# Substitutions at a minibinder's interface with a HeH/LEM domain-containing protein

The target was a HeH/LEM domain-containing protein from Burkholderiales.

Target sequence: MSLLIPVAKGDEYLEVHPTTLAAHRELGWRECEAREQPADDADPEGAKKATVAELREQLAAKGIEIPEGAKKADLVALLEANA

Starting minibinder: SLSEDERLVFMVVFFSHRIIRLLRRDPKEAVRLARRSRRMLNRIARRQGSPRARQLARNFDIFVEDVIRAAN

This is the structural model for those sequences.
Amino acid sequence: MSLLIPVAKGDEYLEVHPTTLAAHRELGWRECEAREQPADDADPEGAKKATVAELREQLAAKGIEIPEGAKKADLVALLEANA
Amino acid sequence: SLSEDERLVFMVVFFSHRIIRLLRRDPKEAVRLARRSRRMLNRIARRQGSPRARQLARNFDIFVEDVIRAAN
């Protein structure tokens, strides 16, 4: 794998492929100093929560109210119903 | 709502995150996702035909090839 570039957005940190850097910058990611990345890199729950956050952003952009306690499957269903 | 180019940008970021995370733990699944997402992005880019859409897809193709090499 080519060397990955560290980027940050708010509290989130990623290391990304150079050819995807421009796309990341368009979504608000900025290059940053390399950081220690132990548990977050390997955390399946973190990956799951990041996906939920993205689904919530998409629903909010569509003006769809998100029920309290909604799970990932509920968010996917809401997006599909309102696509 | 998202434009087609904005959708491509989002898909590039979304899939690159998942592919990189998978590569460490399950390289075969990382390659499968990389090839599937490449197909989806290329199909959308060809339908749009814009130079920006083609550039996003070409750049993602390079990323996918690096993933495949890293998984071997």

All structures and binding outcomes here were computed predictions, not measurements.

## Beside target Leu27 and His17

Binding was modelled for p.Phe10Tyr with p.Phe63Leu, which together neither helped nor hurt, leaving the starting design as the incumbent. Either ring at binder position 10 only grazed target Leu27. In a shifted pose, the smaller Leu63 still met target His17 but no longer reached Thr20.

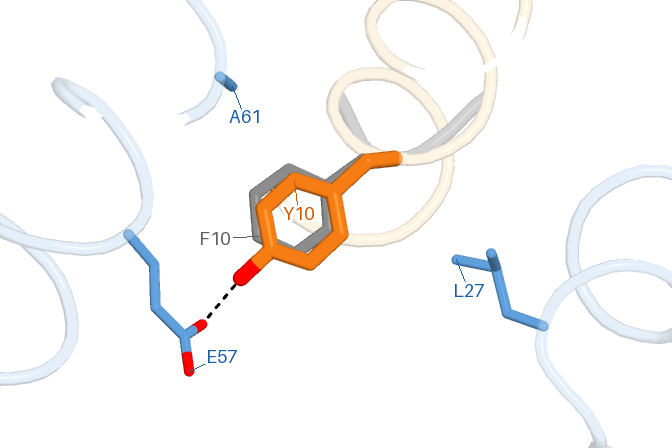
p.Phe10Tyr near target Leu27, with the old binder overlaid on the new pose (old side chain gray, new orange, target residues blue). Dashes in these pictures mark polar contacts in a single prediction; a bond that most other predictions lack is treated as absent in the text.

## Along the binder's first helix

The pair p.Phe14Tyr and p.Arg21Lys rendered the binder neither more nor less potent in the prediction. Binder Tyr14 settled against target Val76 and Ala77, while Lys21 lost arginine's faint contact with target Asp41 and Ala47. Neither substitution was kept.

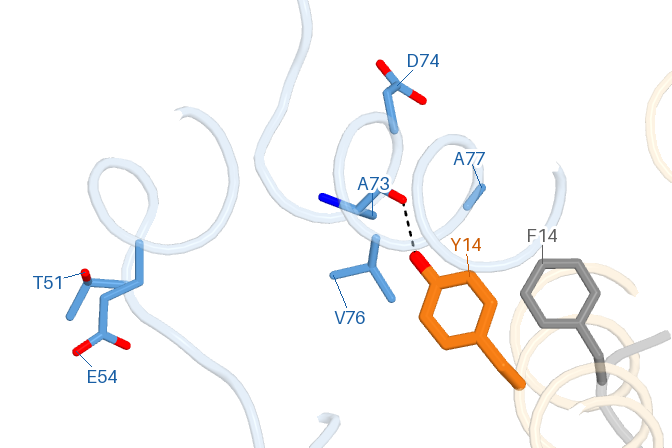
p.Phe14Tyr with target Thr51, Val76 and Ala77.

The candidate combining p.Ile20Asp, p.Arg21Gly and p.Leu23Val was likely a setback. The pose shifted and all three positions lost their light contacts, including binder Ile20's with target Leu4 and Val16. Aspartate is a poor partner for those nonpolar residues, and glycine may have loosened the helix.

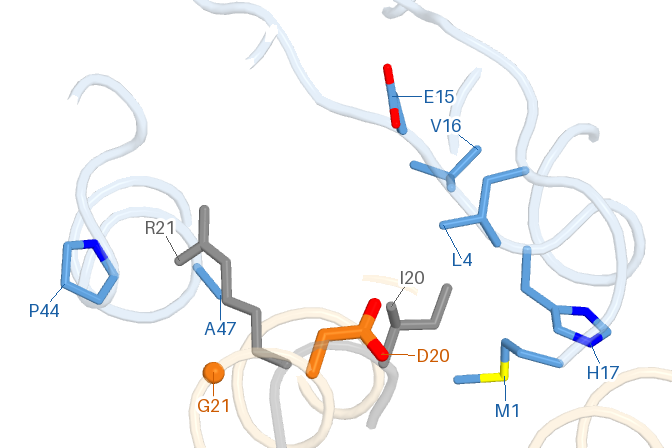
p.Ile20Asp and p.Arg21Gly with target Leu4, Val16 and Ala47.

Binding was evaluated for p.Val12Tyr, p.Arg21Lys and p.Asp66Ser, which severely hurt predicted binding and left no reliable pose. Binder Val12 had fitted against target Thr20 and Ala23, where tyrosine may have been too bulky. Serine may also have been too short to replace binder Asp66's hydrogen bonds to target Ser2 and His17.

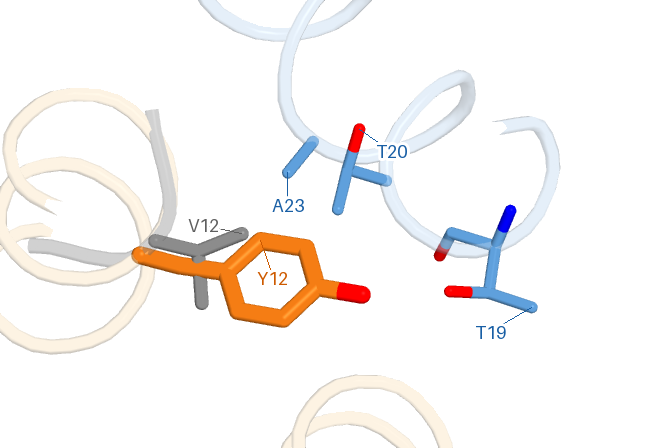
p.Val12Tyr overlaid on the earlier pose, beside target Thr19, Thr20 and Ala23.

Together, p.Phe15Tyr and p.Arg25Leu rendered the binder more potent in the model, and this candidate became the incumbent. Binder Phe15 had lacked a steady partner, whereas tyrosine, with its added hydroxyl, hydrogen-bonded to target Glu80 in a shifted pose. Binder Arg25 had only brushed target Ala42, while nonpolar Leu25 rested on Ala47. Either gain could have mattered.

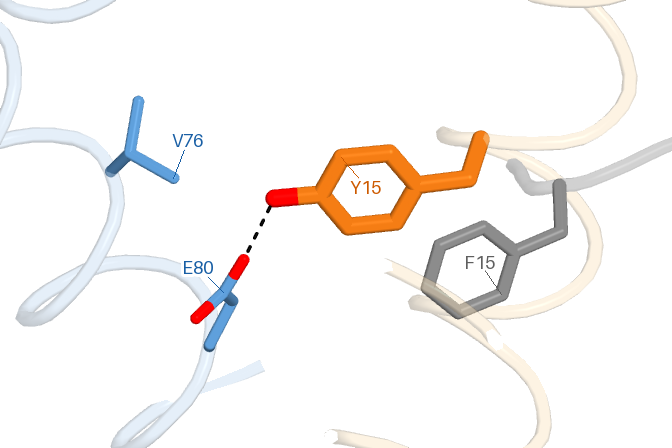
p.Phe15Tyr with target Val76 and Glu80.

## The third helix against target His17 and Thr19

The pairing of p.Ile62Val and p.Asp66Asn was likely a step backward. Binder Val62 still touched target Thr19, but neutral Asn66 lost aspartate's hydrogen bond to target His17, suggesting that the carboxylate mattered. As the pose shifted, binder Asn59 also let go of Thr19.

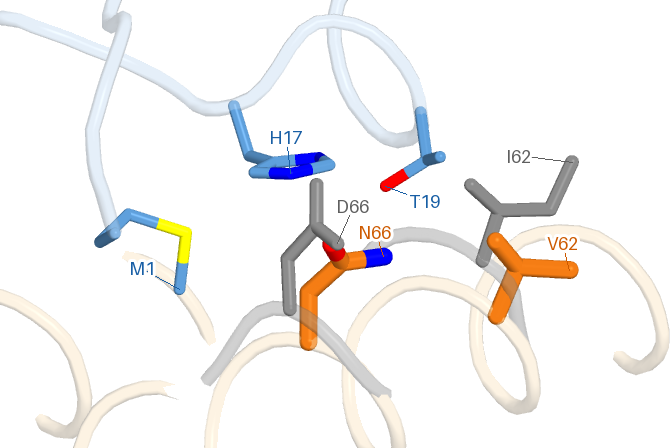
p.Asp66Asn and p.Ile62Val with target Met1, His17 and Thr19.

Binding was computed for p.Phe63Tyr alone, which weakened it. Both rings lay against target His17 and Thr20, so the contacts did not explain the loss. One possibility was the cost of burying a hydroxyl without a partner.

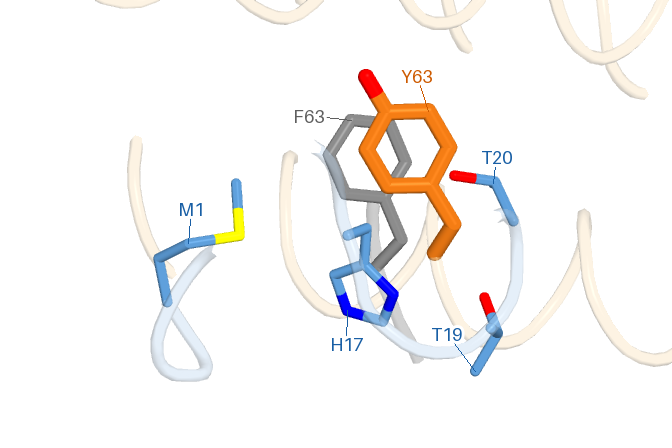
p.Phe63Tyr with target His17, Thr19 and Thr20.

## The target strand at Leu14 and Glu15

The substitution p.His17Gln rendered the binder a more potent predicted partner and was carried forward. Binder Gln17 preserved the packing against target Leu14 and added a hydrogen bond to the backbone of Glu15, plausibly because a flexible amide suits an exposed strand edge. Elsewhere, binder Phe14, Ile44 and Asp66 gained packing, while Phe63 left target Thr20.

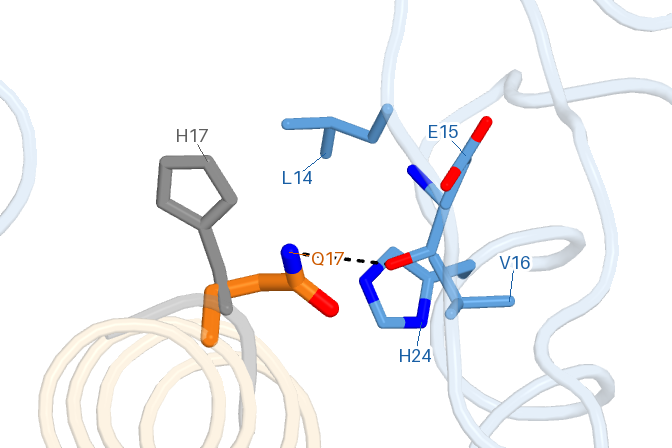
p.His17Gln with target Leu14, Glu15, Val16 and His24.

## The target's helices and amino terminus

The combination of p.Glu6Met and p.Asn59Asp was likely a wash and was set aside. Binder Met6 only skimmed target Glu26 and Leu27, and Asp59 retained the packing and backbone hydrogen bond with target Thr19, as its similar shape would suggest. Binder Leu2, Leu22 and Leu25 lost contacts without evident cost.

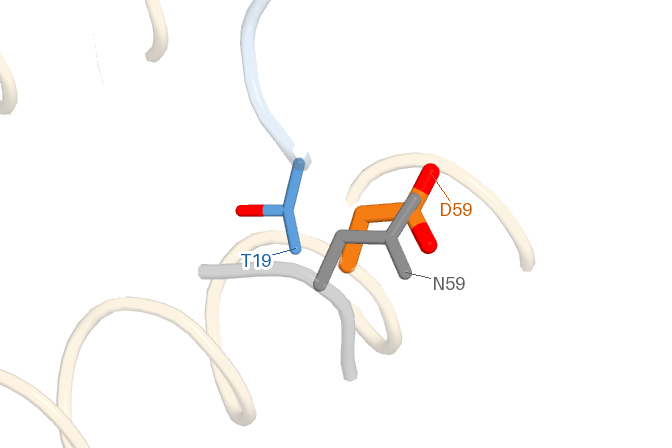
p.Asn59Asp with target Thr19.

Binding was evaluated for p.Leu25Phe with p.Asp66Tyr, which lowered predicted affinity. Binder Phe25 lost leucine's packing against target Asp41, Pro44 and Ala47. Binder Tyr66 lay against target Leu3, Leu4 and His17 but gave up aspartate's hydrogen bonds to Ser2 and His17, and the shifted pose broke binder Gln17's backbone bond. The new contacts apparently could not repay these losses.

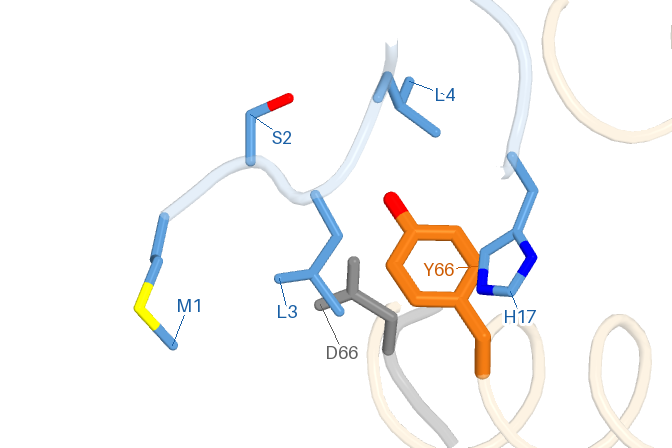
p.Asp66Tyr with target Ser2, Leu3, Leu4 and His17.

Jointly, p.Val13Ala, p.Arg52Lys and p.Asn59Asp rendered the binder more potent by prediction, and all three entered the incumbent. Binder Ala13 touched only target His24, where valine had also reached Ala23 and Leu27. Binder Lys52 kept the salt bridge to target Glu26, and Asp59 stayed on Thr19. The pose shifted, perhaps because alanine let the helix settle differently, but the contacts offered no clear cause for the gain.

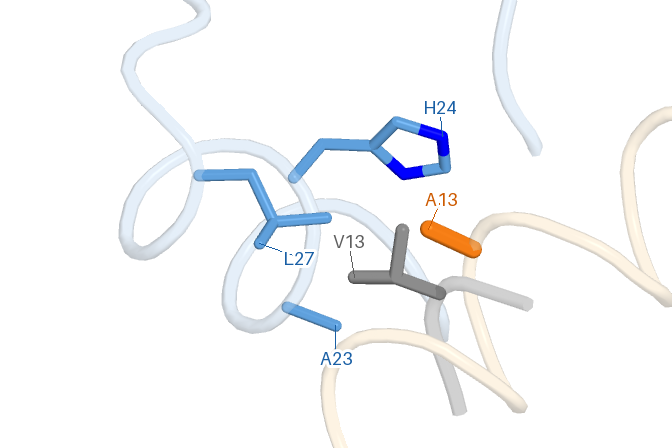
p.Val13Ala with target Ala23, His24 and Leu27.

## The rim near target Leu27

On its own, p.Phe10Ala was likely a wash, and the incumbent stood. Alanine grazed target Leu27 much as phenylalanine had, suggesting that the ring was dispensable, although binder Gln17 slipped off target His24.

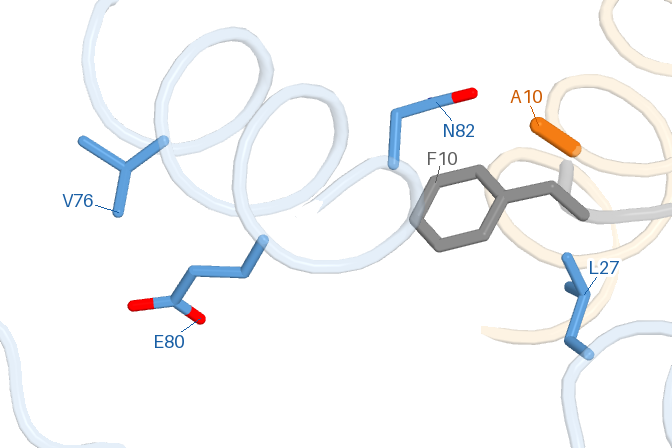
p.Phe10Ala with target Leu27, Val76, Glu80 and Asn82.

Binding was modelled for p.Phe10Ala with p.Leu23Phe, which neither helped nor hurt, so neither was retained. Binder Phe23 covered target Met1 as leucine had, and the larger hydrophobic group seemed to add nothing.

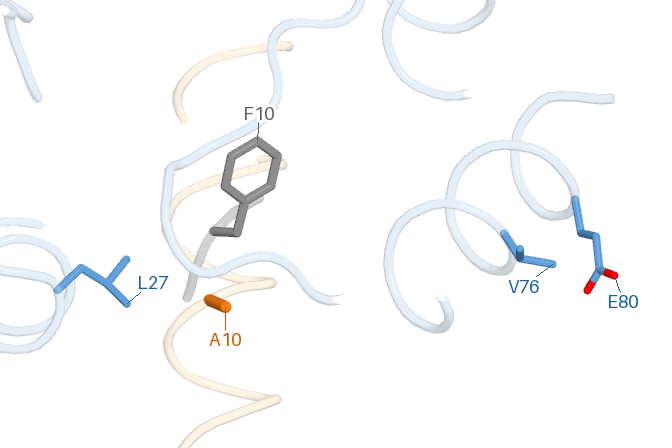
p.Phe10Ala with target Leu27, Val76 and Glu80.

The substitutions p.Phe10Asp and p.Phe63Glu rendered the binder far less potent in the model. It adopted a different pose, with binder Glu63 hydrogen-bonding to target His24 instead of resting on His17. Since position 10 had tolerated losing its ring, position 63 was the likelier cause, though either new charge could have contributed.

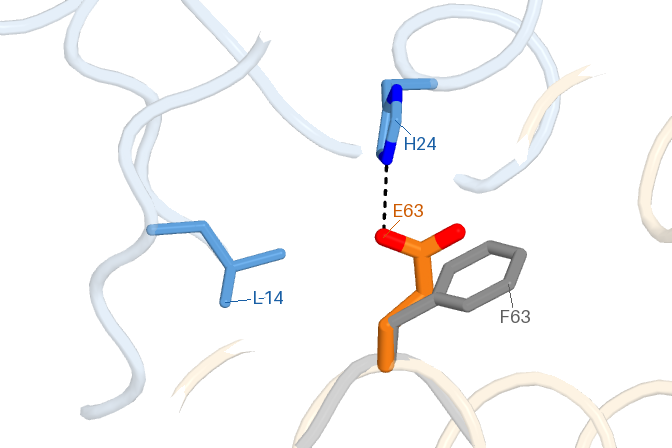
p.Phe63Glu near target Leu14 and His24, with the old binder overlaid on the new pose.

## The middle of the binder's first helix

The candidate carrying p.Arg18Leu and p.Leu23Phe was likely an even trade and was not kept. In a shifted pose, binder position 18 exchanged target Ala47 for Leu55, another nonpolar partner, while Phe23 stayed on target Met1.

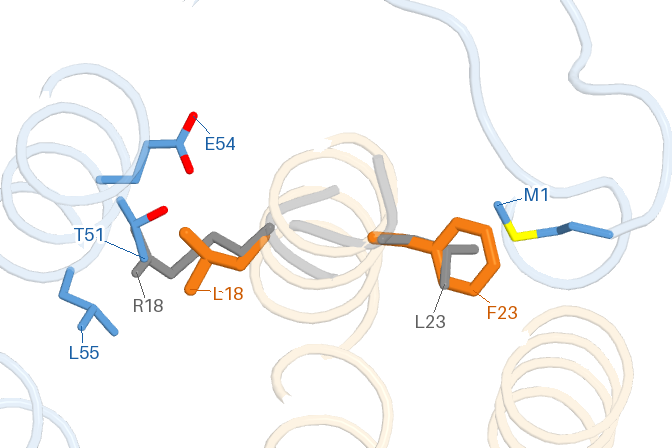
p.Arg18Leu and p.Leu23Phe near target Met1 and Leu55, with the old binder overlaid on the new pose.

Binding was evaluated for p.Gln17Trp with p.Arg18Gln, which greatly hurt predicted affinity. Binder Trp17 met target Leu14, His24 and Trp29 and hydrogen-bonded to His24, while binder Gln18 bonded to target Thr51. However, the pose shifted and the bond to the target's Glu15 backbone disappeared. That bond may have been worth more than the added contacts.

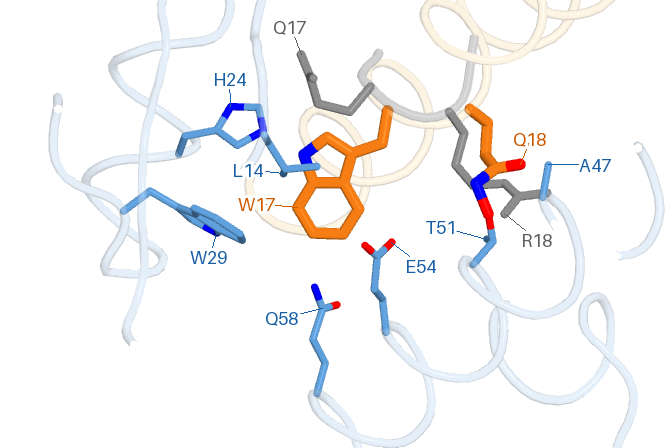
p.Gln17Trp and p.Arg18Gln with target Leu14, His24, Trp29 and Thr51.

Combining p.Arg18Leu with the reversion p.Asp59Asn left predicted potency about level, despite a different pose, and the incumbent remained. Binder Leu18 had no stable partner, and Asn59 held target Thr19 as aspartate had. Neither charge appeared essential.

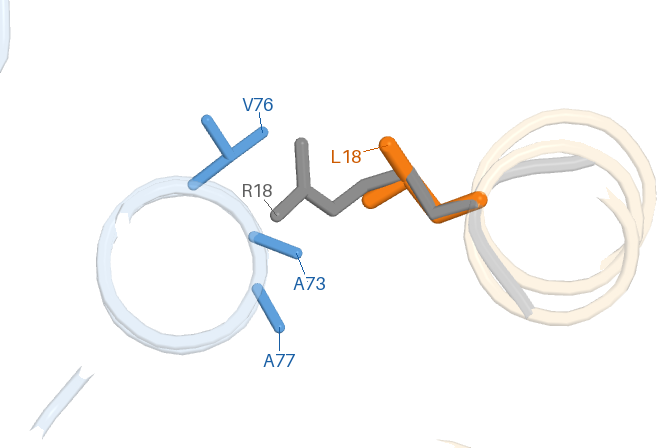
p.Arg18Leu with target Ala73, Val76 and Ala77, the old binder overlaid on the new pose.

The set p.Ser16Phe, p.Arg21Ala and p.Leu22Phe was likely a major setback, with no dependable pose. Binder Ser16 had sat just within reach of target Thr20 and His24, where a ring may not have fitted. Binder Arg21 and Leu22 had made little or no contact, but their share of the effect was unresolved.

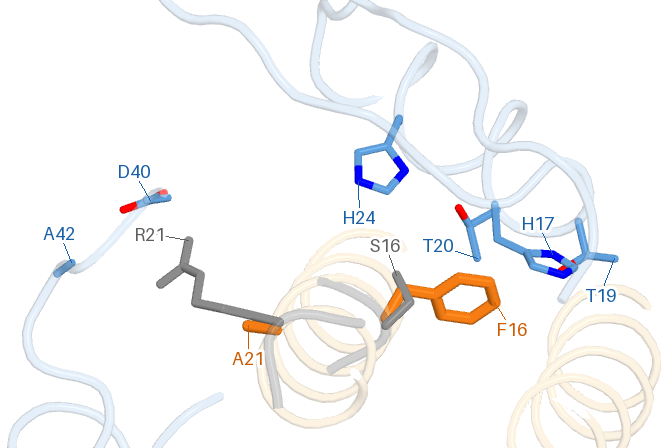
p.Ser16Phe and p.Arg21Ala overlaid on the earlier pose, near target Thr20, His24, Asp40 and Ala42.

## The patches at target Ala23 and Met1

Binding was computed for p.Val9Tyr with p.Ala70Met, which weakened it. Both larger side chains kept their target partners: Ala23, Glu26 and Leu27 for Tyr9, and Met1 for Met70. Their bulk may have displaced the binder, since its Asp59 lost the backbone bond with target Thr19, and its Gln17 and Asp66 lost packing.

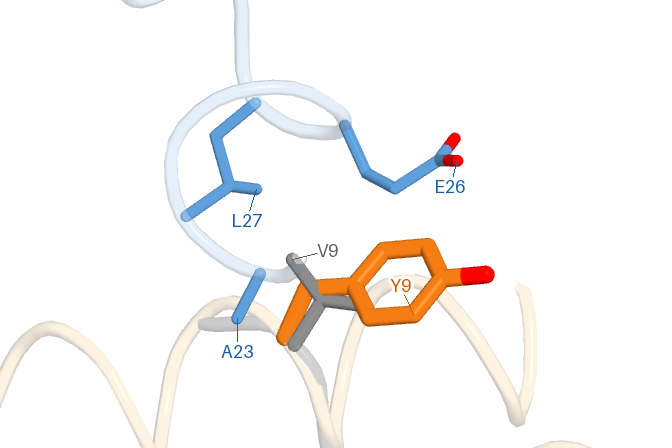
p.Val9Tyr near target Ala23, Glu26 and Leu27, with the old binder overlaid on the new pose.

## The whole interface

The best design carried p.Val13Ala, p.Phe15Tyr, p.His17Gln, p.Arg25Leu, p.Arg52Lys and p.Asn59Asp. It was predicted to bind far better than the start, with a confidently modelled interface.

Final sequence: SLSEDERLVFMVAFYSQRIIRLLRLDPKEAVRLARRSRRMLNRIARRQGSPKARQLARDFDIFVEDVIRAAN

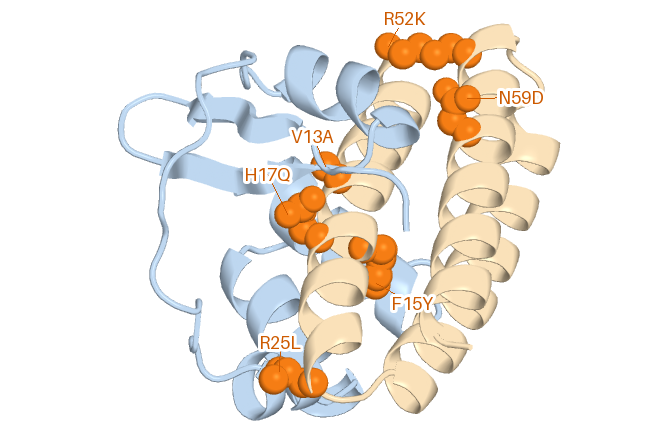
The final complex, with the target pale blue, the binder pale orange and substituted side chains as orange spheres.

On the binder's first helix, the predictions favored compact nonpolar residues at positions 9, 12 and 13, facing the target helix from Thr20 to Leu27. They also favored glutamine at 17 for bonding to the target's Glu15 backbone, the only gain traced to a single substitution. Hydrophobic binder residues at 20 and 23 covered target Leu4 and Met1. Binder Tyr15 and Leu25 had helped as a pair, though neither remained among the final contacts.

On the third helix, the favored design placed a positive charge at 52 against target Glu26, aspartate at 59 and isoleucine at 62 against Thr19, and phenylalanine at 63 against His17. Binder Asp66 hydrogen-bonded to target Ser2 and His17, and small Ala70 met target Met1. Asparagine appeared acceptable at binder position 59, as did leucine at 63, and positions 10 and 18 tolerated some change.

The predictions argued against tyrosine or glutamate at binder position 63, aspartate at 20, replacing Asp66, and large rings at 9, 12, 16 or 17, although most of those warnings came from substitutions made in combination.